# Nanobody mutations against a winged helix-turn-helix regulator

The target is a winged helix-turn-helix transcriptional regulator from Thermoplasmata, possibly one domain of it.

Target sequence: MDLIERHINMLKFTKDNQPIGITRLSEALSIPKHKVRYSLRLLEKDGLIVATPDGAVVSDKYREFMDGLESRLDGLISRIEDVKTGIPHT

Starting nanobody, numbered sequentially like the target: QVQLQESGGGLVQPGGSLRLSCAASGDIFRFDALGWYRQSPGKQRELVATITSRGVTAHVYSVKGRFTISRENAKNAWYLQMNSLKPEDTGVYYCHAGDDDGNDSWGQGTQVTVSS

A model of the two together, with the target as the first chain:
């Protein structure tokens, strides 16, 4: 969960500030540089980030990924609400 | 050292189209990323679009939907199709190729001018 949240935040911040390097991402998100570097490599492998000479940028898949994620998160929220509603009060 | 040469620039009216080509003197499979950059008068050179060896593309927001990067490995070339051109697209366009070792190759630049 923490890694998933980190990746979403890194993608959003990169989209708004690209091109962006490891140091600036680390400072802005309060994440150690080695974790930023690790996460950028994973995001690059998944085709969500592209490395350039000036820093990281999001790929063209960013919008599709975020739109799909939003839909999945809405579904999870609904299922969580169903679970919460079913909790016994006694 | 791989040499890169741009072509296809020129003067075009707003709304028009151009196709930029970059020809490489050697095999482009060795590069992890191929790209197009531009430099407008008085501004720093900026990324326009890039395509990786795995086919992942990125276009900057200002050109998304109007410009399309593509590559043709058999010809050691990559392209920028520029549609719906605007005056703010005016600048010198450079092709770029880079590898994992930090080795970069740049073209000499081709002028694109969008004006009435």
């Amino acid at each position: 969960m923490d890694l998933i949240e980190r990746h979403i935040n890194m993608l959003k911040f990169t989209k708004d500030n690209q091109p962006i390097g490891i140091t600036r991402l680390s400072e802005a998100l309060s994440i150690p540089k080695h974790k930023v570097r690790y996460s950028l490599r994973l995001l690059e492998k998944d085709g969500l980030i592209v490395a350039t000479p000036d820093g990281a940028v999001v790929s063209d898949k960013y919008r599709e990924f975020m739109d799909g994620l939003e839909s999945r998160l809405d579904g999870l929220i609904s299922r969580i609400e169903d679970v919460k509603t079913g909790i016994p009060h006694t | 050292q791989v040499q890169l040469q741009e072509s296809g620039g020129g003067l075009v009216q707003p709304g028009g189209s151009l196709r930029l080509s970059c020809a490489a003197s050697g095999d482009i499979f060795r590069f992890d990323a191929l790209g197009w950059y531009r430099q407008s008068p008085g501004k720093q050179r900026e990324l326009v679009a890039t395509i990786t060896s795995r086919g992942v593309t990125a276009h900057v927001y200002s050109v998304k939907g109007r410009f399309t990067i593509s590559r043709e490995n058999a010809k050691n070339a990559w392209y920028l199709q520029m549609n719906s051109l605007k005056p703010e697209d005016t600048g010198v366009y450079y092709c770029h190729a880079g590898d994992d070792d930090g080795n970069d190759s740049w073209g000499q630049g081709t002028q694109v001018t969008v004006s009435s």

All structures and binding effects here are predictions from modelled interfaces, and none is measured.

## CDR2 and the neighbouring loops

Trial 1. Can a variant with Thr50Val and Val56Asn, both in CDR2, out-bind the starting design?

Result: No, it is predicted to fall short. The binder's new Val50 still rests against the target's Val50, and Asn56 stays beside target Gly47 while adding a hydrogen bond to target Lys61. Polar groups pay to shed water, so an extra hydrogen bond need not be a net gain. The starting design remains the best design so far.

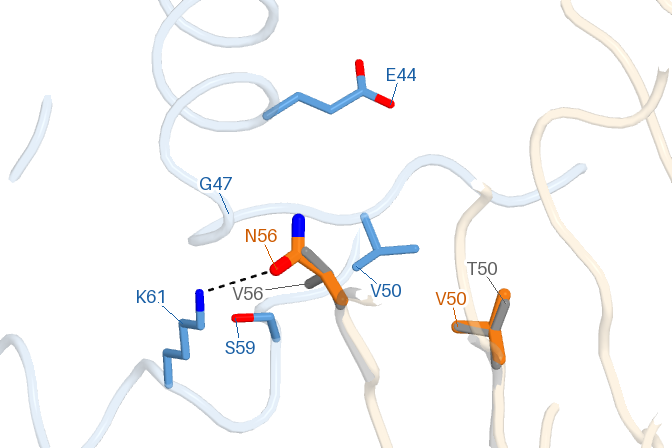
Thr50Val and Val56Asn near target Gly47, Val50 and Lys61, with old side chains gray, new ones orange and target residues blue. Only one of the repeated predictions is pictured each time, with dashes for its possible hydrogen bonds; the discussion ignores those that don't recur across predictions.

Trial 2. If the starting design acquires Asp32Tyr in CDR1 along with Val56Asn, which way does binding move?

Result: Sharply downward, in the prediction. Binder Asp32 has no steady contact to lose, whereas Val56 lies against target Gly47. The variant cannot be placed reliably, so its contacts offer no explanation.

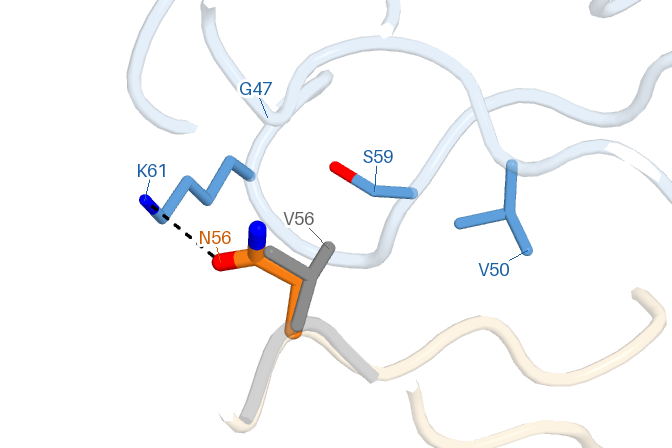
Val56Asn near target Gly47, Val50, Ser59 and Lys61.

Trial 3. Do Thr52Ile and Arg54Tyr in CDR2 make the binder stick better?

Result: No, predicted binding is much worse, with no dependable binding position. In the starting design, Thr52 meets target Val50 and Arg54 hydrogen-bonds to the backbone of target Lys45. Isoleucine may crowd the first site, or tyrosine may fail to replace arginine's long reach.

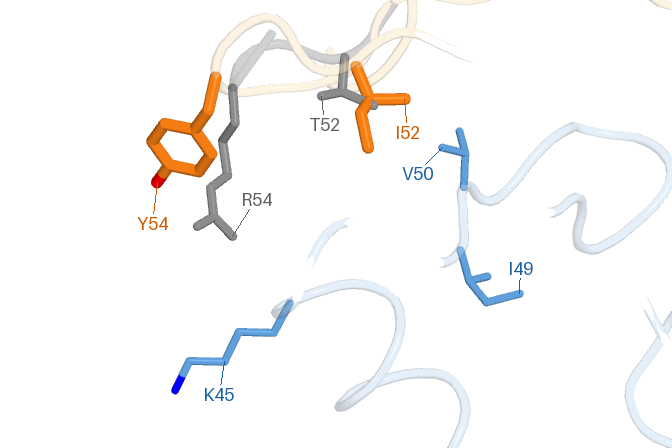
Thr52Ile and Arg54Tyr laid onto the earlier design's pose, near target Lys45, Ile49 and Val50.

Trial 4. Can Thr50Val, Val56Asn and Thr57Arg together beat the starting design?

Result: No, they are predicted to fall far short, and the complex becomes uncertain. This is trial 1 plus Thr57Arg, so the arginine appears to deepen the loss. The original Thr57 pairs backbone to backbone with target Asp60 and also hydrogen-bonds to it in another way, an arrangement a longer side chain may disturb.

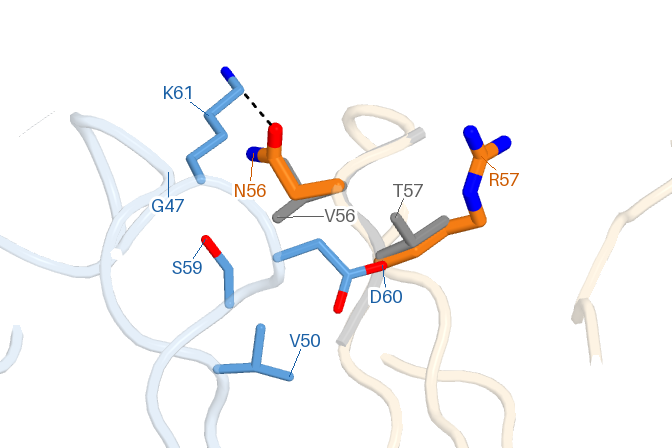
Val56Asn and Thr57Arg near target Gly47, Ser59, Asp60 and Lys61.

Trial 5. Suppose the starting design takes Asp32Tyr, Ala33Tyr and Thr57Arg: where does binding go?

Result: Downward, the model suggests. Neither original CDR1 residue touches the target steadily, while Thr57 holds target Asp60. Losing that threonine is a plausible cost, but without a trustworthy structure the tyrosines cannot be judged.

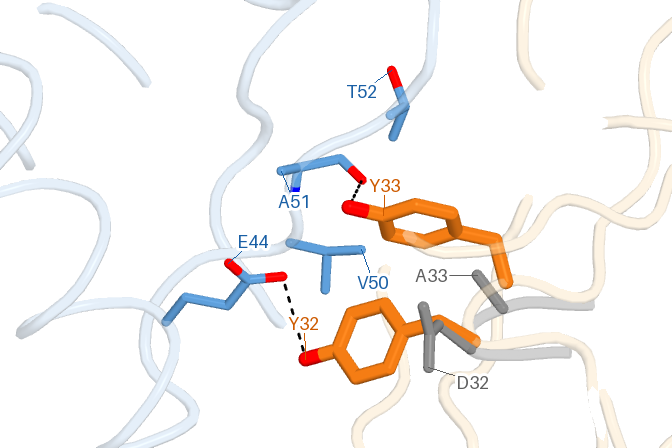
Asp32Tyr and Ala33Tyr near target Glu44, Val50, Ala51 and Thr52.

Trial 6. Does pairing Ala58Lys in CDR2 with Asp104Gln in CDR3 improve binding?

Result: No, computed binding is far weaker, and no clear docking emerges. Binder Ala58 sits against target Ser59, while Asp104 only grazes target Pro53. A long, charged lysine in an alanine's space is the likelier problem, though neither mutation is tested alone.

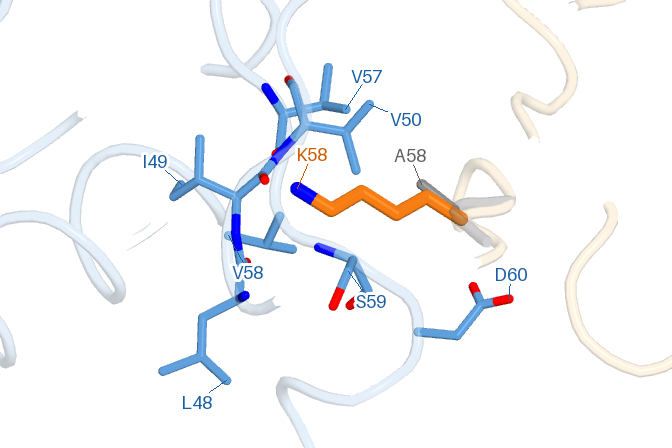
Ala58Lys laid onto the earlier design's pose, near target Val50, Val57, Ser59 and Asp60.

## CDR1, CDR3 and the CDR2 edge

Trial 7. Can Ala33Tyr in CDR1 with His96Phe in CDR3 out-bind the starting design?

Result: Yes, the prediction says it can. Where Ala33 made no steady contact, Tyr33 spreads over target Ala51, Thr52 and Pro53, and Phe96 keeps the histidine's contact with Pro53. Aromatic faces generally suit proline's nonpolar ring, which may explain the gain. The binder's framework joins in too: Tyr37 hydrogen-bonds to target Asp54, and Arg45 forms a salt bridge with it. Both mutations carry forward in the new best design so far.

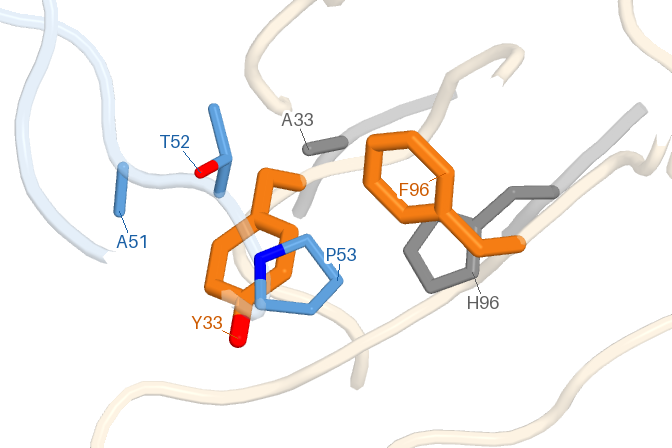
Ala33Tyr and His96Phe near target Ala51, Thr52 and Pro53.

Trial 8. If this design acquires Asp32Tyr and Val56Asn, which way does binding move?

Result: Downward, by prediction. Tyr32 only brushes target Glu44, and Asn56 stays against target Gly47. An unfavorable approach between binder Asp100 and Glu44 disappears, yet the pair still loses. Asparagine at 56 is the recurring suspect.

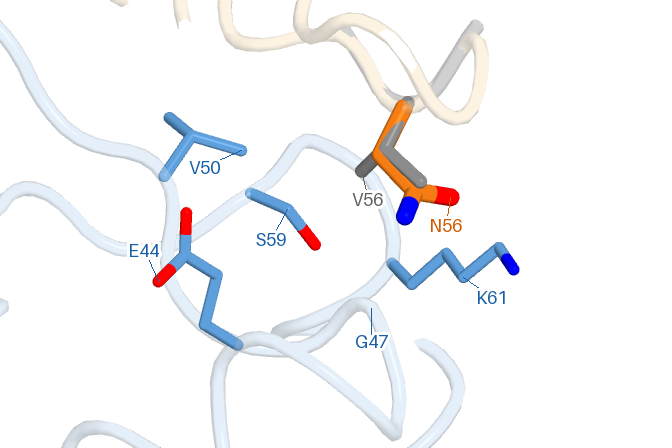
Val56Asn near target Glu44, Gly47, Val50 and Lys61.

Trial 9. Do Val56Asn and Thr57Arg help the best design so far stick better?

Result: No, modelled binding is worse. Asn56 reaches target Lys61, and binder Lys64 gains a salt bridge with target Asp60. Arg57 keeps the backbone pairing with Asp60 but loses threonine's additional hydrogen bond. Placing a positive side chain beside an acid does not guarantee that they pair.

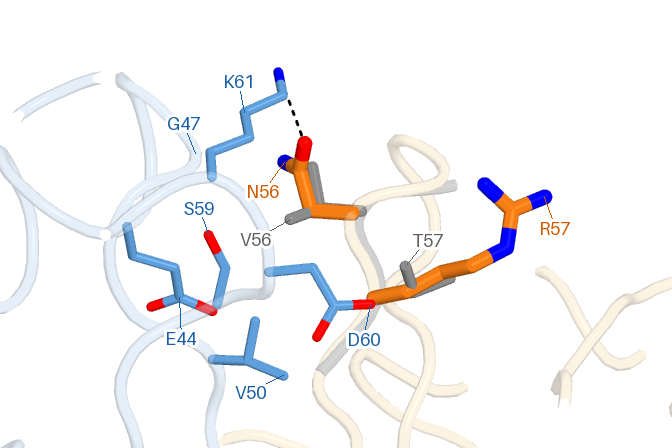
Val56Asn and Thr57Arg near target Gly47, Asp60 and Lys61.

Trial 10. Can Asp32Tyr with Thr57Arg outdo the best design so far?

Result: No, it is expected to bind less well. Tyr32 now settles against target Glu44 and Ala51, but Arg57 again keeps only the backbone pairing with target Asp60, and binder Ala58 loses target Ser59. The damage along CDR2 probably outweighs anything the tyrosine adds.

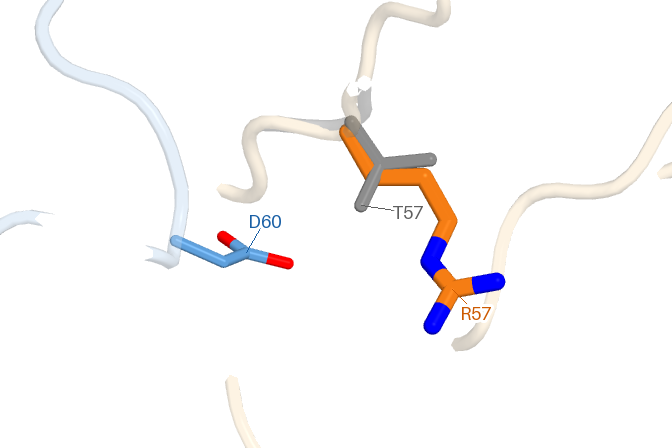
Thr57Arg beside target Asp60.

Trial 11. With Asp32Tyr, Thr52Ser and Asp101Gly added to the best design so far, where does binding go?

Result: Upward, in the model. Tyr32 again meets target Glu44 and Ala51, this time with binder Val56 and Thr57 intact. The smaller Ser52 touches target Val50 and Glu44 only lightly, while binder Val56 gains contact with that valine and Arg54 with target Lys45, perhaps because CDR2 can settle closer.

Position 101 makes no steady contact before or after. The repulsion between binder Asp100 and target Glu44 goes, but it also went in trials 8 and 10. No single mutation can take the credit, and all three enter the new best design so far.

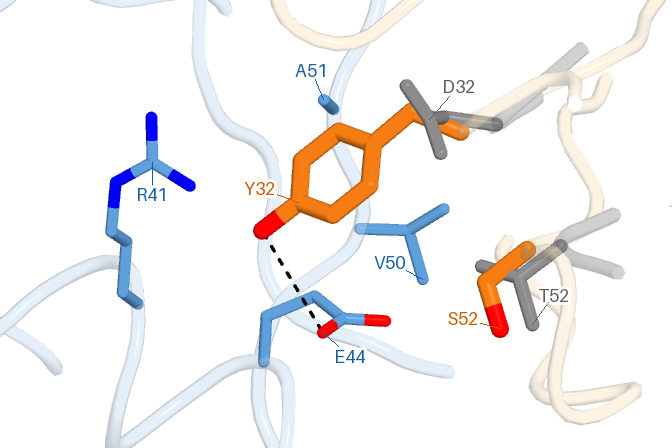
Asp32Tyr and Thr52Ser near target Arg41, Glu44, Val50 and Ala51.

## Along the target's strands

Trial 12. Do Tyr32Glu, Ala58Arg and Phe96Val tighten binding?

Result: No, predicted binding is far worse, with no reliable placement. Glu32 would bring a negative charge toward target Glu44, Arg58 could crowd target Val50 and Ser59, and Val96 offers target Pro53 less surface than a ring does. Any of these could contribute.

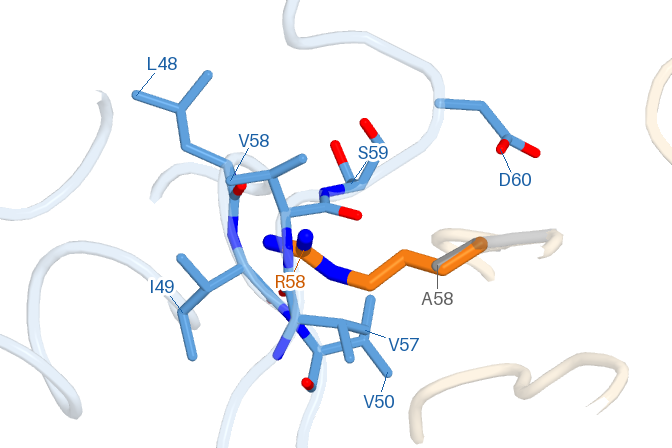
Ala58Arg laid onto the earlier design's pose, near target Val50, Val57 and Ser59.

Trial 13. Can Thr50Met, Ser52Trp and Asp100Trp out-bind the best design so far?

Result: No, they fall well short in the prediction, which finds no convincing complex. Binder Thr50 nestles against target Val50 and Thr52 and hydrogen-bonds to the backbone of target Ala51, a bond methionine's side chain cannot donate. Binder Ser52 and Asp100 make only glancing contacts, the latter with target Arg41, but that does not imply room for tryptophan.

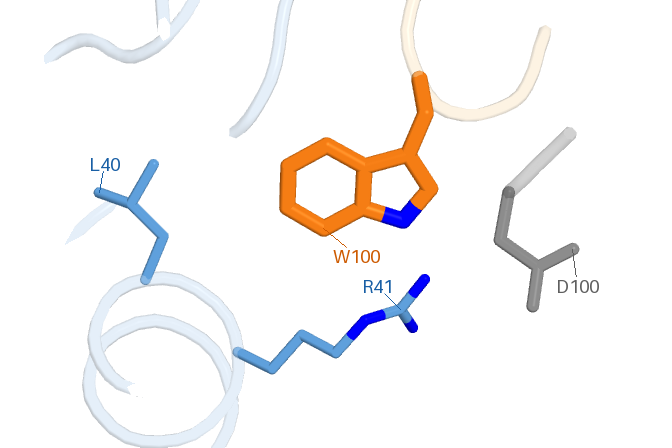
Asp100Trp laid onto the earlier design's pose, near target Leu40 and Arg41.

Trial 14. If the best design so far takes Tyr32Met, Thr50His and Asp100His, which way does binding move?

Result: Steeply downward, by computation, and the binding position is unresolved. Met32 removes the ring lying against target Glu44 and Ala51. His50 can form hydrogen bonds, but may be too bulky to reproduce threonine's fit against the strand. The effect of His100 cannot be separated out.

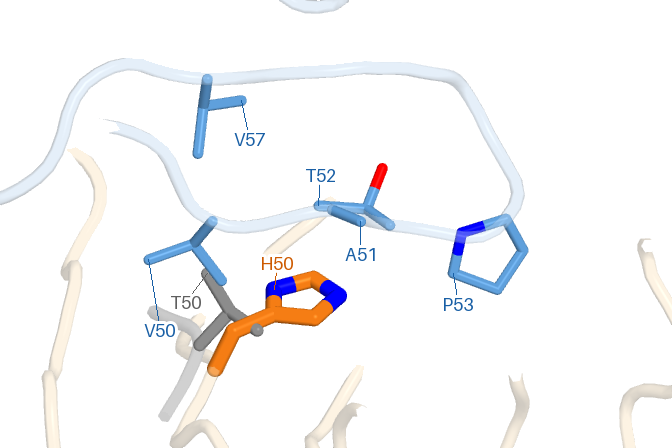
Thr50His near target Val50, Ala51, Thr52, Pro53 and Val57.

Trial 15. Do Ala58Gly and Phe96Ala make the binder stick better?

Result: No, modelled binding is much weaker, and the binder finds no dependable position. Gly58 removes the methyl group at the contact with target Val50 and Ser59, and Ala96 removes the ring against target Pro53. Shrinking these residues probably leaves gaps.

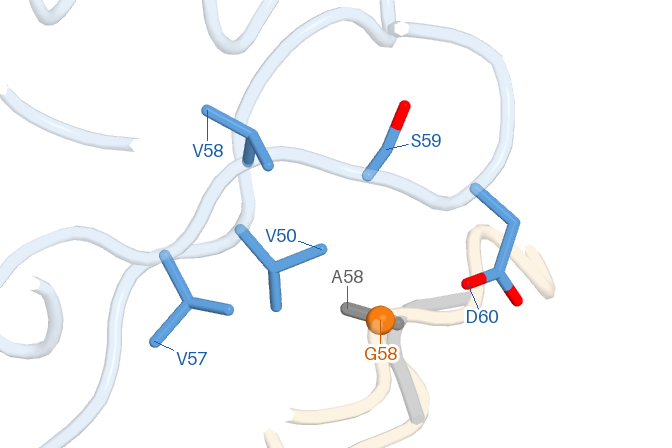
Ala58Gly near target Val50, Val57, Ser59 and Asp60.

## Around the target's Gly47 and Pro53

Trial 16. Can Arg54Leu, Val56Asn and Phe96His beat the best design so far?

Result: No, they are predicted to fall far behind. Leu54 loses arginine's salt bridge with target Glu44 and only skims it and Lys45. Asn56 bonds to target Lys61 but gives up target Val50. His96 still meets target Pro53, yet binder Tyr37 loses its hydrogen bond to target Asp54, and binder Leu47 leaves target Thr52 and Val57. The interface appears to loosen well beyond the mutated sites.

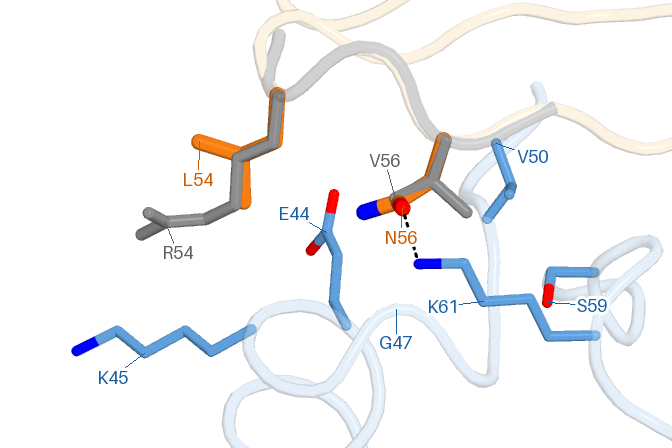
Arg54Leu and Val56Asn near target Glu44, Lys45, Gly47, Val50 and Lys61.

Trial 17. Suppose the best design so far acquires Tyr33Ile and Val56Glu: where does binding go?

Result: Far downward, according to the model, which cannot place the variant confidently. Isoleucine lacks the broad face that Tyr33 lays over target Ala51, Thr52 and Pro53. Glutamate would put a charge against target Gly47 and Val50, a spot that seems to prefer nonpolar contact.

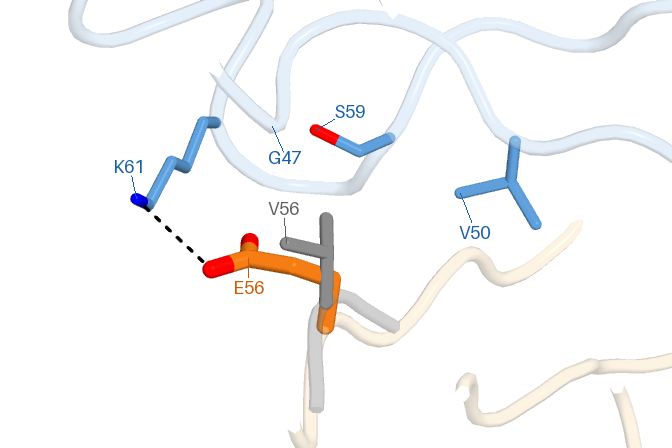
Val56Glu near target Gly47, Val50, Ser59 and Lys61.

Trial 18. Do Tyr32Trp, Ala58Ile and Phe96Tyr improve binding?

Result: No, predicted binding is much worse, with no credible pose. All three enlarge residues that already touch the target, at Glu44 and Ala51, at Val50 and Ser59, and at Pro53 respectively. Crowding is plausible, so even keeping both rings aromatic does not preserve the fit here.

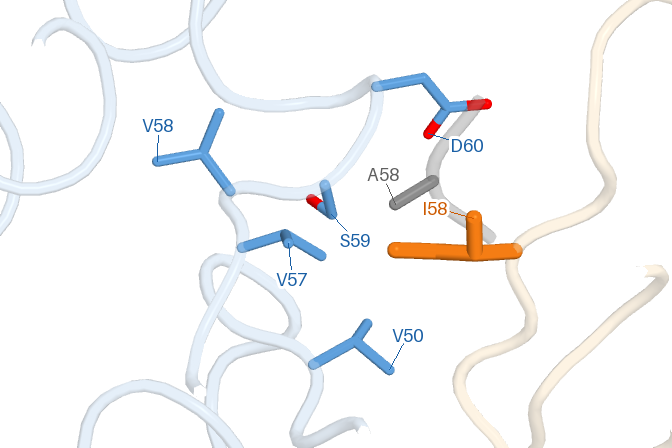
Ala58Ile near target Val50, Val57, Ser59 and Asp60.

## The whole interface

The best design overall comes from trial 11 and carries Asp32Tyr, Ala33Tyr, Thr52Ser, His96Phe and Asp101Gly. It is predicted to bind far better than the start, with moderate confidence in the modelled interface.

Final sequence: QVQLQESGGGLVQPGGSLRLSCAASGDIFRFYYLGWYRQSPGKQRELVATISSRGVTAHVYSVKGRFTISRENAKNAWYLQMNSLKPEDTGVYYCFAGDDGGNDSWGQGTQVTVSS

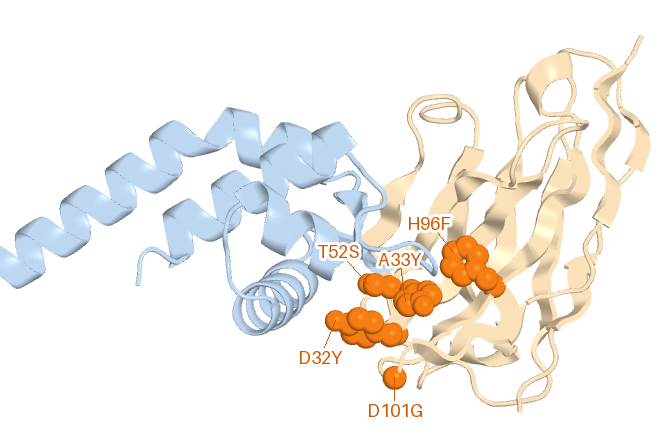
The whole final complex, with the target pale blue, the binder pale orange and side chains that differ from the start as orange spheres.

What does this target want from a binder? The predictions favor aromatic cover from its Ala51 to Pro53, supplied by binder Tyr33 and Phe96 with help from framework Tyr37 and Trp106. Tyr37 also hydrogen-bonds to target Asp54. At the target's helix, they favor binder Tyr32 against Glu44 and a positive Arg54 bridging to it.

Along CDR2, they favor compact side chains: Thr50 bonding to the backbone of target Ala51, a small residue at 52, and nonpolar Val56 and Ala58 against target Val50. Binder Thr57 and His59 hold target Asp60 through hydrogen bonds, and framework Leu47 covers target Thr52 and Val57.

The predictions discourage bulk at binder positions 50, 52 and 58, glycine at 58, polar or charged residues at 56, arginine at 57, and loss of the rings at 32, 33 and 96. Because every trial combines mutations, these preferences are inferences from recurring patterns.